# Refining a nanobody against a DUF1844 protein

The target is a DUF1844 domain-containing protein from Nostocales.

Target sequence: MVNYVPTFLGSVQKAIACTPNNNPNTEAYTQEVLPAARKIRQLAEELGKNQPSTEQMKEAISLLVKIFEVKQVDMEERRERLEEILNIHQLQNTFPEIMSSLKEPILI

Starting nanobody, numbered sequentially along the chain: QVQLVESGGGLVQAGGSLRLSCAASGRDSIPIQMGWFRQAPGKERDIVAAIKTIPGDTYYADSVKGRFTISRDNAKNTVYLQMNSLKPEDTAVYYCNARPVDLGSGERYDSWGQGTQVTVSS

In silico complex, binder last:
Amino acid sequence: MVNYVPTFLGSVQKAIACTPNNNPNTEAYTQEVLPAARKIRQLAEELGKNQPSTEQMKEAISLLVKIFEVKQVDMEERRERLEEILNIHQLQNTFPEIMSSLKEPILI
Amino acid sequence: QVQLVESGGGLVQAGGSLRLSCAASGRDSIPIQMGWFRQAPGKERDIVAAIKTIPGDTYYADSVKGRFTISRDNAKNTVYLQMNSLKPEDTAVYYCNARPVDLGSGERYDSWGQGTQVTVSS
């Protein structure tokens, strides 16, 4: 396999494509997932080769989490996909709050 | 500092529903955990529900499981508590809690809202 490093938004789009839709409400996919995915695709087209800003990366992550929620993706798969994106793109220190949210247990 | 503004409390008949909202603002706009605590007269403040803002896993106290749902809108930095099938024992002041990370120091801290009264009548 060729050594290919995806763009940040390419990784987000791959996570959308590769996660199952577990939601029996088919209208939720059309009404919620497709518009969110379109926003991500439009941003990727507008940026081309340019790196997204930290604000744009946060927006893309928020849209991805919304897609995971609507698809009812298992929590462990959501965590793995998000950690993979942050690791591949060396964003652990850029988004320490996101890393903490993914790694730490809920404090009671 | 993160500032929390609650809304949505009030008076409702037993069996009714309310939806609480808590908007977070400040430099640390997406805390790692948000949640709701409640305090009835003469009692200590107890956890009701919590959510990790990403990836969205949740916790519920046993007394509210199946009746209350915590959710969030990360774009609005807002967490919600949908309270269904309310009972008189749910009567309390409900406080929003957030656990942000200080971007400069990396330290975690608690922020609390002012509280909103929920009263459930028989």
């Amino acid at each position: 396999m060729v050594n290919y490093v995806p763009t940040f938004l390419g990784s987000v789009q791959k996570a959308i494509a590769c996660t199952p839709n577990n939601n029996p409400n088919t209208e939720a996919y059309t009404q919620e997932v497709l518009p969110a995915a379109r926003k991500i695709r439009q941003l990727a087209e507008e940026l081309g080769k340019n790196q997204p800003s930290t604000e744009q990366m946060k927006e893309a992550i928020s849209l991805l989490v919304k897609i995971f929620e609507v698809k009812q993706v298992d929590m462990e798969e959501r965590r793995e996909r998000l950690e993979e994106i942050l690791n591949i793109h060396q964003l652990q220190n850029t988004f320490p709050e996101i890393m903490s949210s993914l790694k730490e247990p809920i404090l009671i | 500092q993160v500032q929390l503004v609650e809304s949505g409390g009030g008076l409702v008949q037993a069996g009714g529903s309310l939806r609480l909202s808590c908007a977070a603002s400040g430099r640390d706009s997406i805390p790692i955990q948000m949640g709701w605590f409640r305090q009835a007269p003469g009692k200590e403040r107890d956890i009701v529900a919590a959510i990790k803002t990403i990836p969205g896993d949740t916790y519920y106290a046993d007394s509210v499981k199946g009746r209350f749902t915590i959710s969030r809108d990360n774009a609005k930095n807002t967490v919600y508590l949908q309270m269904n099938s309310l009972k008189p024992e749910d009567t309390a002041v409900y406080y929003c809690n957030a656990r942000p990370v200080d971007l400069g120091s990396g330290e975690r801290y608690d922020s609390w809202g002012q509280g909103t009264q929920v009263t459930v009548s028989s």

All structures and outcomes here are computed predictions, and none has been tested experimentally.

## 1. A50M and V101F

The nanobody's Ala50, in CDR2, only grazes target Ile106, while Val101, in CDR3, hardly reaches target Ser100. The calculation favors this mutant, making it the incumbent, the design to beat. Met50 packs against Ile106, and Phe101 against target Glu97 and Ser100. Larger side chains probably close gaps, though neither substitution can be credited alone.

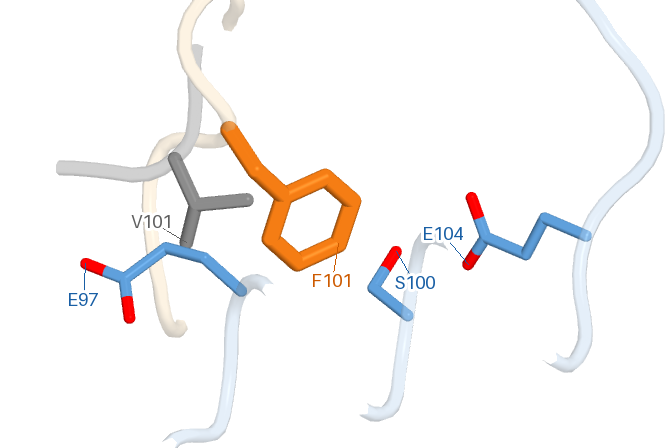
Close-up of V101F with target Glu97, Ser100 and Glu104, showing the old side chain in gray, the new in orange and the target's residues in blue. These views use one predicted model apiece and draw its polar contacts as dashes; the text follows the consensus of the predictions, so the two can differ.

## 2. S29F

Ser29, in CDR1, brushes target Lys58 and Glu97. The calculation has no real preference, so the incumbent stays. Phe29 finds no lasting partner, suggesting that bulk adds little without a surface to rest on.

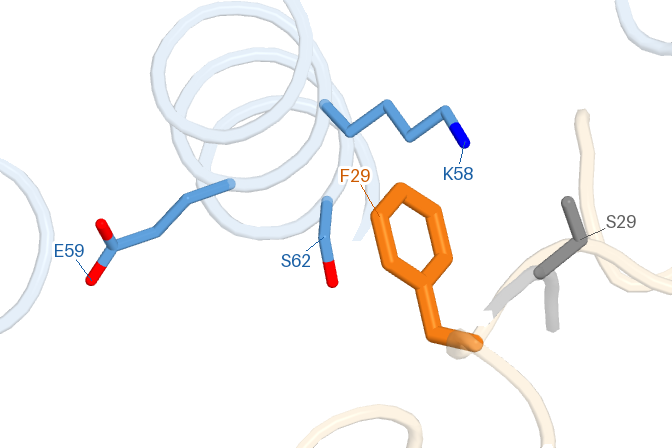
Close-up of S29F with target Lys58, Glu59 and Ser62.

## 3. T53S and F101L

Thr53, in CDR2, skims target Val65, and Phe101 lies against target Glu97 and Ser100. The result is a tie, and neither substitution is kept. Ser53 remains marginal and Leu101 loosens its contacts, while the nanobody's Ile54 regains packing on target Leu102, perhaps compensating.

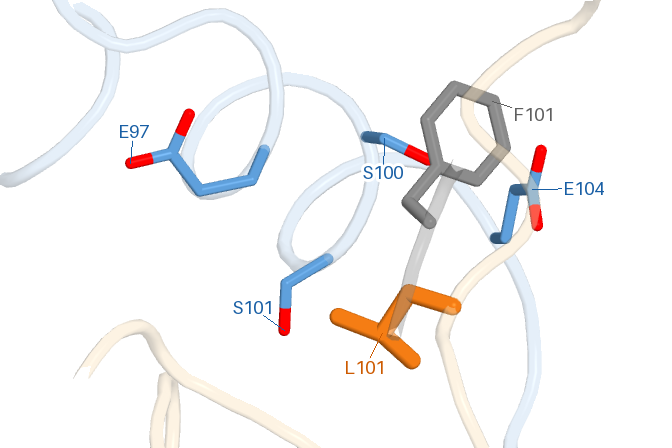
Close-up of F101L with target Glu97, Ser100, Ser101 and Glu104.

## 4. P55R

Pro55, in CDR2, packs against target Met75 and Leu102, and its backbone hydrogen-bonds to target Arg78. Arginine is strongly disfavored by the calculation. No reliable binding mode emerges, possibly because a long, positive side chain suits neither the hydrophobic residues nor the arginines here.

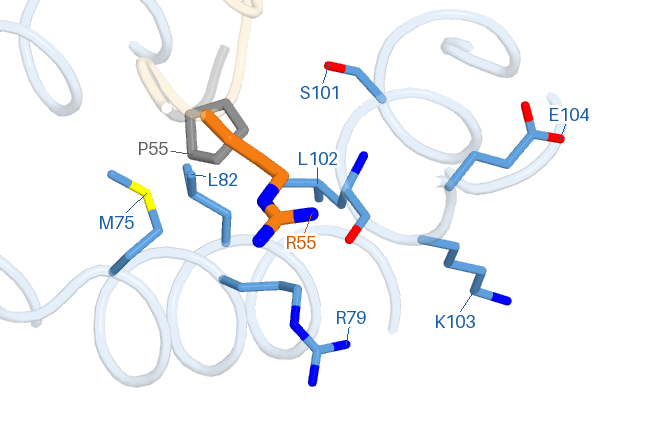
Close-up of P55R with target Met75, Arg79, Leu82 and Leu102.

## 5. P55W

Tryptophan now replaces the same proline beside target Met75, Arg78 and Leu102. The calculation strongly disfavors it and cannot place the nanobody with confidence. Tryptophan is largely hydrophobic, but its rigid double ring may be too big for the site.

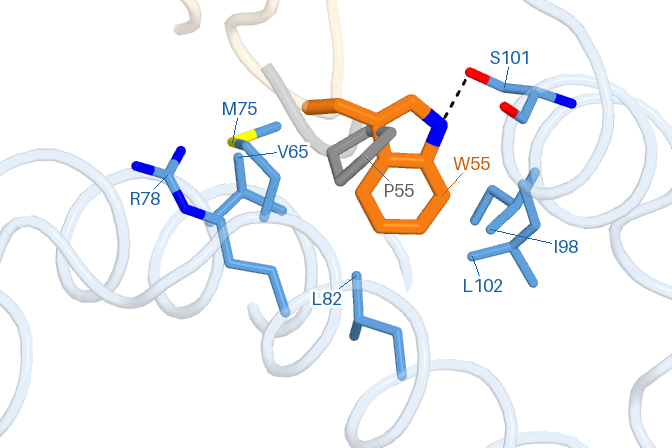
Close-up of P55W with target Met75, Arg78, Leu82 and Leu102.

## 6. Y59N and L103I

Tyr59, in CDR2, spans target Ile106 and Ile108, while Leu103, in CDR3, touches target Pro96. This pair is disfavored. Ile103 retains Pro96, but Asn59 reaches only Ile106. Losing the ring's cover of the target's hydrophobic tail is a plausible cause, although the substitutions are not separated.

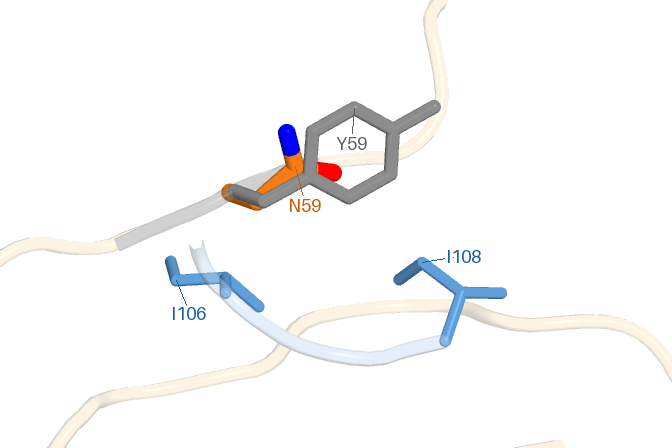
Close-up of Y59N with target Ile106 and Ile108.

## 7. P55L

Leucine takes the place of Pro55, against target Met75 and Leu102. Favored by the calculation, this mutant becomes the incumbent. Leu55 keeps those contacts and the backbone hydrogen bond to target Arg78, and adds packing on Arg78 and Arg79, although neighboring Ile54 loses a hydrogen bond. A medium-sized aliphatic chain seems to fit where arginine and tryptophan do not.

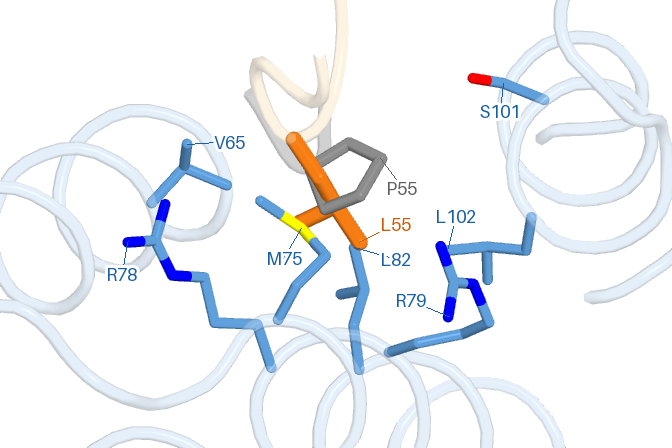
Close-up of P55L with target Met75, Arg78, Arg79 and Leu102.

## 8. K52N

Lys52, in CDR2, hydrogen-bonds to the backbone of target Ser101 and Glu104 and lies against Ser101 and Ile106. The calculation comes down heavily against asparagine, leaving the docking uncertain. The shorter, neutral side chain probably cannot reach the carbonyls that lysine's amino group bridges.

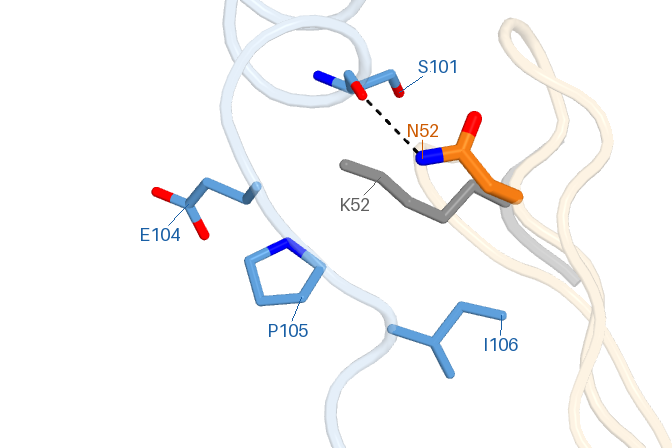
Close-up of K52N with target Ser101, Glu104, Pro105 and Ile106.

## 9. I30F

Ile30, in CDR1, makes only glancing contact with target Glu97. Phenylalanine is favored and joins the incumbent. Phe30 packs on Glu97, as the nanobody's Leu103 now does too. The ring likely covers the nonpolar part of the glutamate better than isoleucine can.

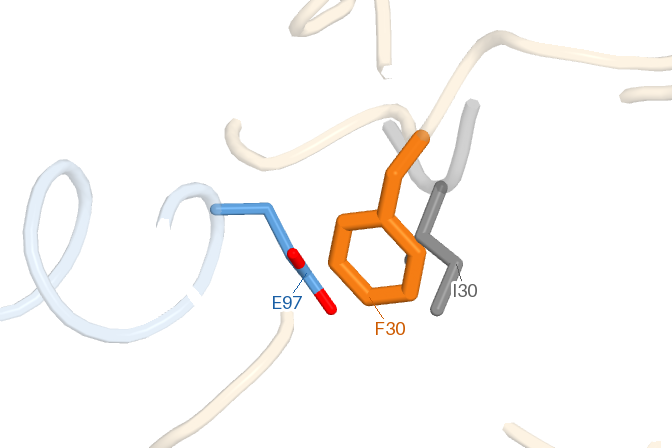
Close-up of I30F with target Glu97.

## 10. I54F

Ile54, in CDR2, sits against target Ile98 and Ser101. This mutant is strongly disfavored. Yet Phe54 keeps both contacts and also reaches target Ile61, Val65, Leu82 and Leu102, while the nanobody's Ile32 loses target Glu97. The contacts do not readily explain so large a setback; the ring may crowd the site.

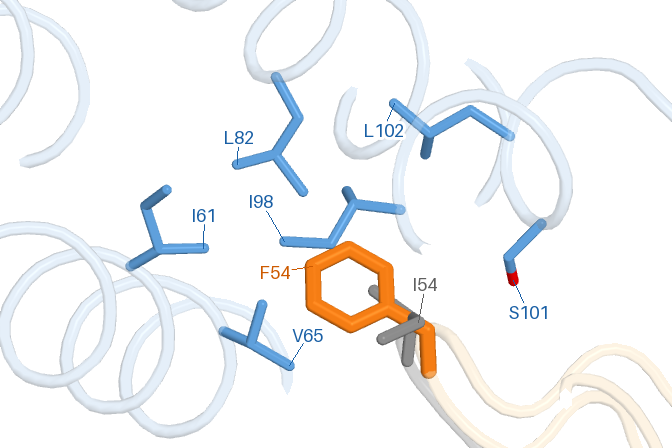
Close-up of I54F with target Ile61, Val65, Leu82, Ile98, Ser101 and Leu102.

## 11. I54V

Valine trims one carbon from Ile54, next to target Ile98 and Ser101. The calculation disfavors this by a wide margin. Val54 retains both partners, but in CDR3, Leu103 leaves target Glu97 and Arg108 loses its hydrogen bond to target Ser100. With larger and smaller residues both faring poorly, this position appears to need a precise fit.

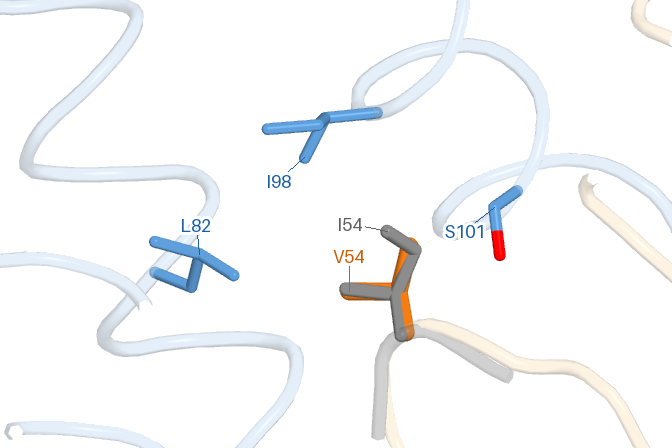
Close-up of I54V with target Leu82, Ile98 and Ser101.

## 12. F101L and R108E

Phe101 covers target Pro96, Glu97 and Ser100. Arg108, also in CDR3, hydrogen-bonds to Ser100 and forms a salt bridge with target Glu104. The mutant is heavily disfavored. The nanobody shifts, moving Leu101 onto target Lys58 and Ile98, and Glu108 has no stable contact. Repulsion from Glu104 could contribute, as could the missing ring.

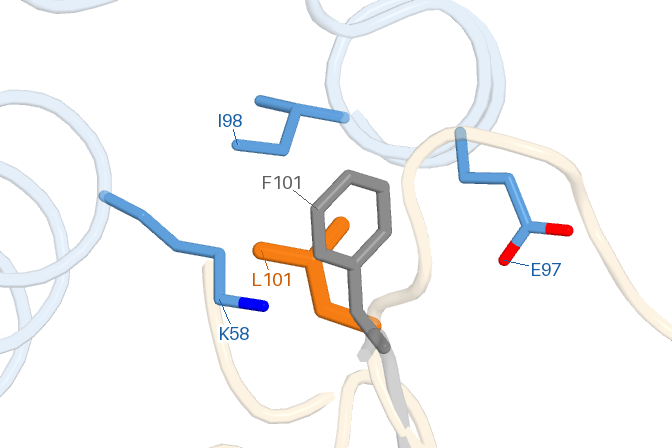
Close-up of F101L with target Lys58, Glu97 and Ile98.

## 13. D57I and F101I

Asp57, in CDR2, rests on target Met75, and Phe101 on target Pro96, Glu97 and Ser100. The calculation strongly disfavors the two isoleucines and settles on no convincing arrangement. Removing a negative charge near the target's arginines, or removing the ring, might be responsible.

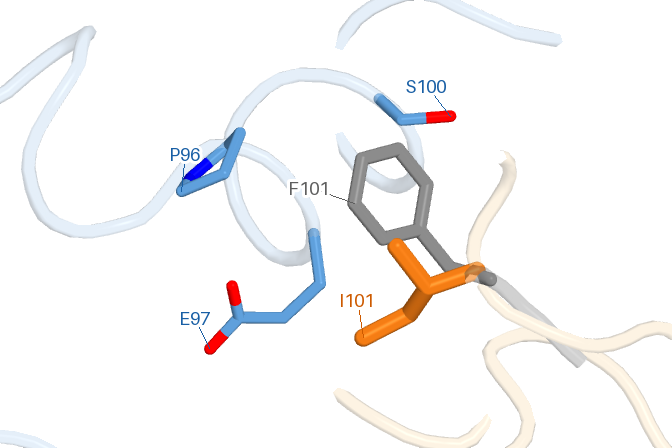
Close-up of F101I with target Pro96, Glu97 and Ser100.

## 14. Q33F

Gln33, in CDR1, packs on target Ile106 and Leu107 and hydrogen-bonds to the Leu107 backbone. Phenylalanine is sharply disfavored, and the modelled complex becomes unreliable. Despite the hydrophobic neighbors, this spot seems to need a polar group to pair with the exposed backbone.

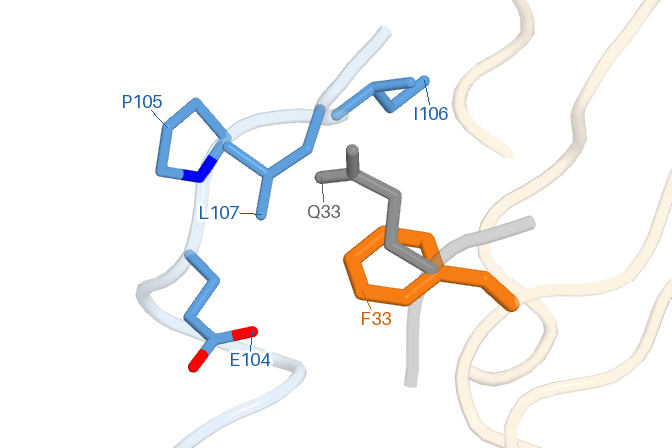
Close-up of Q33F with target Pro105, Ile106 and Leu107.

## 15. F101L

This time Phe101, lying on target Pro96, Glu97 and Ser100, changes alone. The calculation strongly disfavors leucine. Leu101 keeps Pro96 and Glu97 but not Ser100, and the nanobody's Leu103 and Arg108 lose Glu97 and Ser100, respectively. The ring may brace CDR3. Since mutant 3 tolerated leucine alongside T53S, before P55L and I30F, its importance apparently depends on context.

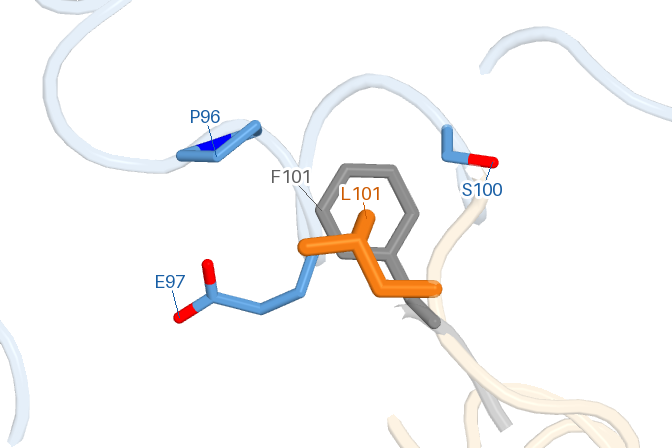
Close-up of F101L with target Pro96, Glu97 and Ser100.

## 16. L103S

The nanobody's Leu103 leans on target Glu97. Serine is disfavored by a large margin. Ser103 holds no steady contact, probably because it is too short to supply the nonpolar surface that leucine offers.

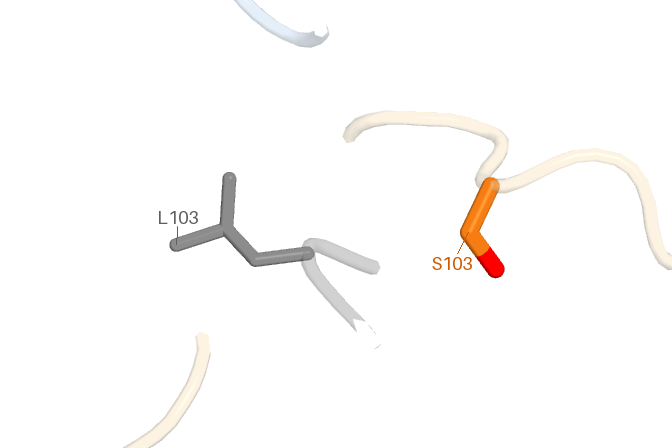
Close-up of L103S, with no target residue near enough to be drawn.

## 17. R99E and R108N

In CDR3, Arg99 packs against target Leu107, while Arg108 bonds to target Ser100 and Glu104. Together the substitutions are strongly disfavored, with no trustworthy placement of the nanobody. The loop turns more negative beside an acidic stretch of the target, a likely mismatch, though each substitution's share is unknown.

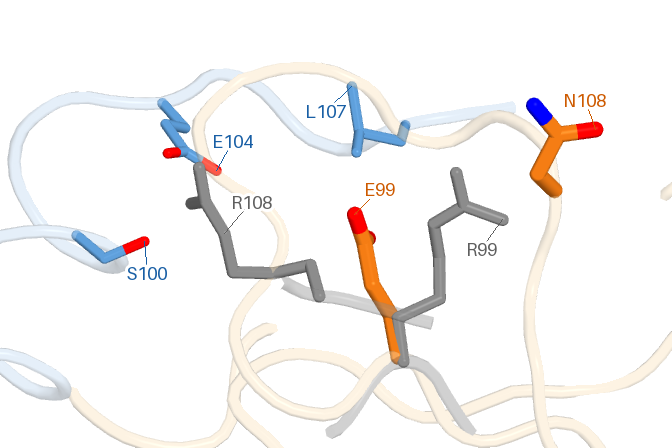
Close-up of R108N and R99E with target Ser100, Glu104 and Leu107.

## 18. R108K

Lysine preserves the positive charge of Arg108, the partner of target Ser100 and Glu104. The calculation disfavors it, and the incumbent stands. Lys108 holds neither partner, and the nanobody's Phe30, Ile32 and Leu103 all lose target Glu97. Charge alone seems insufficient: arginine's broad guanidinium group can engage two residues at once.

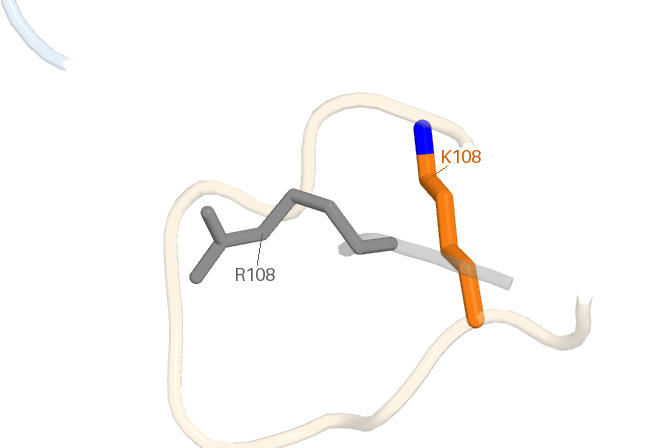
Close-up of R108K, with no target residue near enough to be drawn.

## What this target wants from a binder

The best design is mutant 9, carrying I30F, A50M, P55L and V101F. The calculation strongly favors it over the start and models its interface with confidence.

Final sequence: QVQLVESGGGLVQAGGSLRLSCAASGRDSFPIQMGWFRQAPGKERDIVAMIKTILGDTYYADSVKGRFTISRDNAKNTVYLQMNSLKPEDTAVYYCNARPFDLGSGERYDSWGQGTQVTVSS

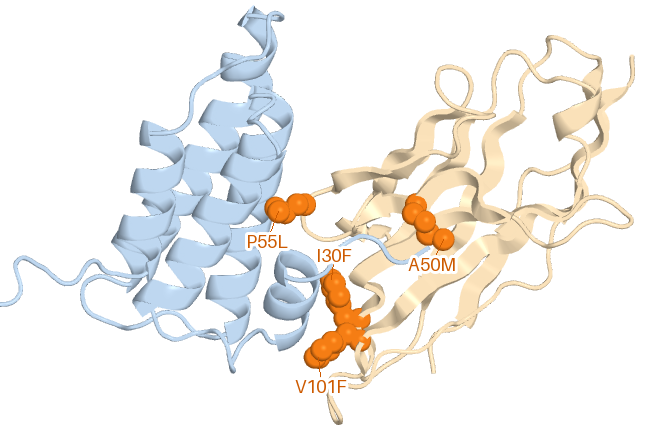
The whole final complex, with the target in pale blue, the nanobody in pale orange and the side chains that differ from the start as orange spheres.

The predictions favor large nonpolar side chains around target Glu97, supplied by the nanobody's Phe30, Phe101 and Leu103. Against the target's helices, they prefer closely fitted aliphatic residues: Ile54 on target Ile98, and Leu55 among target Met75, Arg78, Arg79 and Leu102. Along the target's tail, the nanobody's Met50 and Tyr59 provide hydrophobic cover, though neither is tested alone.

They also favor keeping the nanobody's polar anchors: Gln33 for the backbone of target Leu107, Lys52 for the backbone of target Ser101 and Glu104, and Arg108 for target Ser100 and Glu104.

The changes to avoid, by these predictions, are replacing those anchors, resizing position 54, putting arginine or tryptophan at 55, shrinking 101 or 103 in the final design, and making CDR3 more acidic. Extra contacts appear to help only when the side chain fits its site.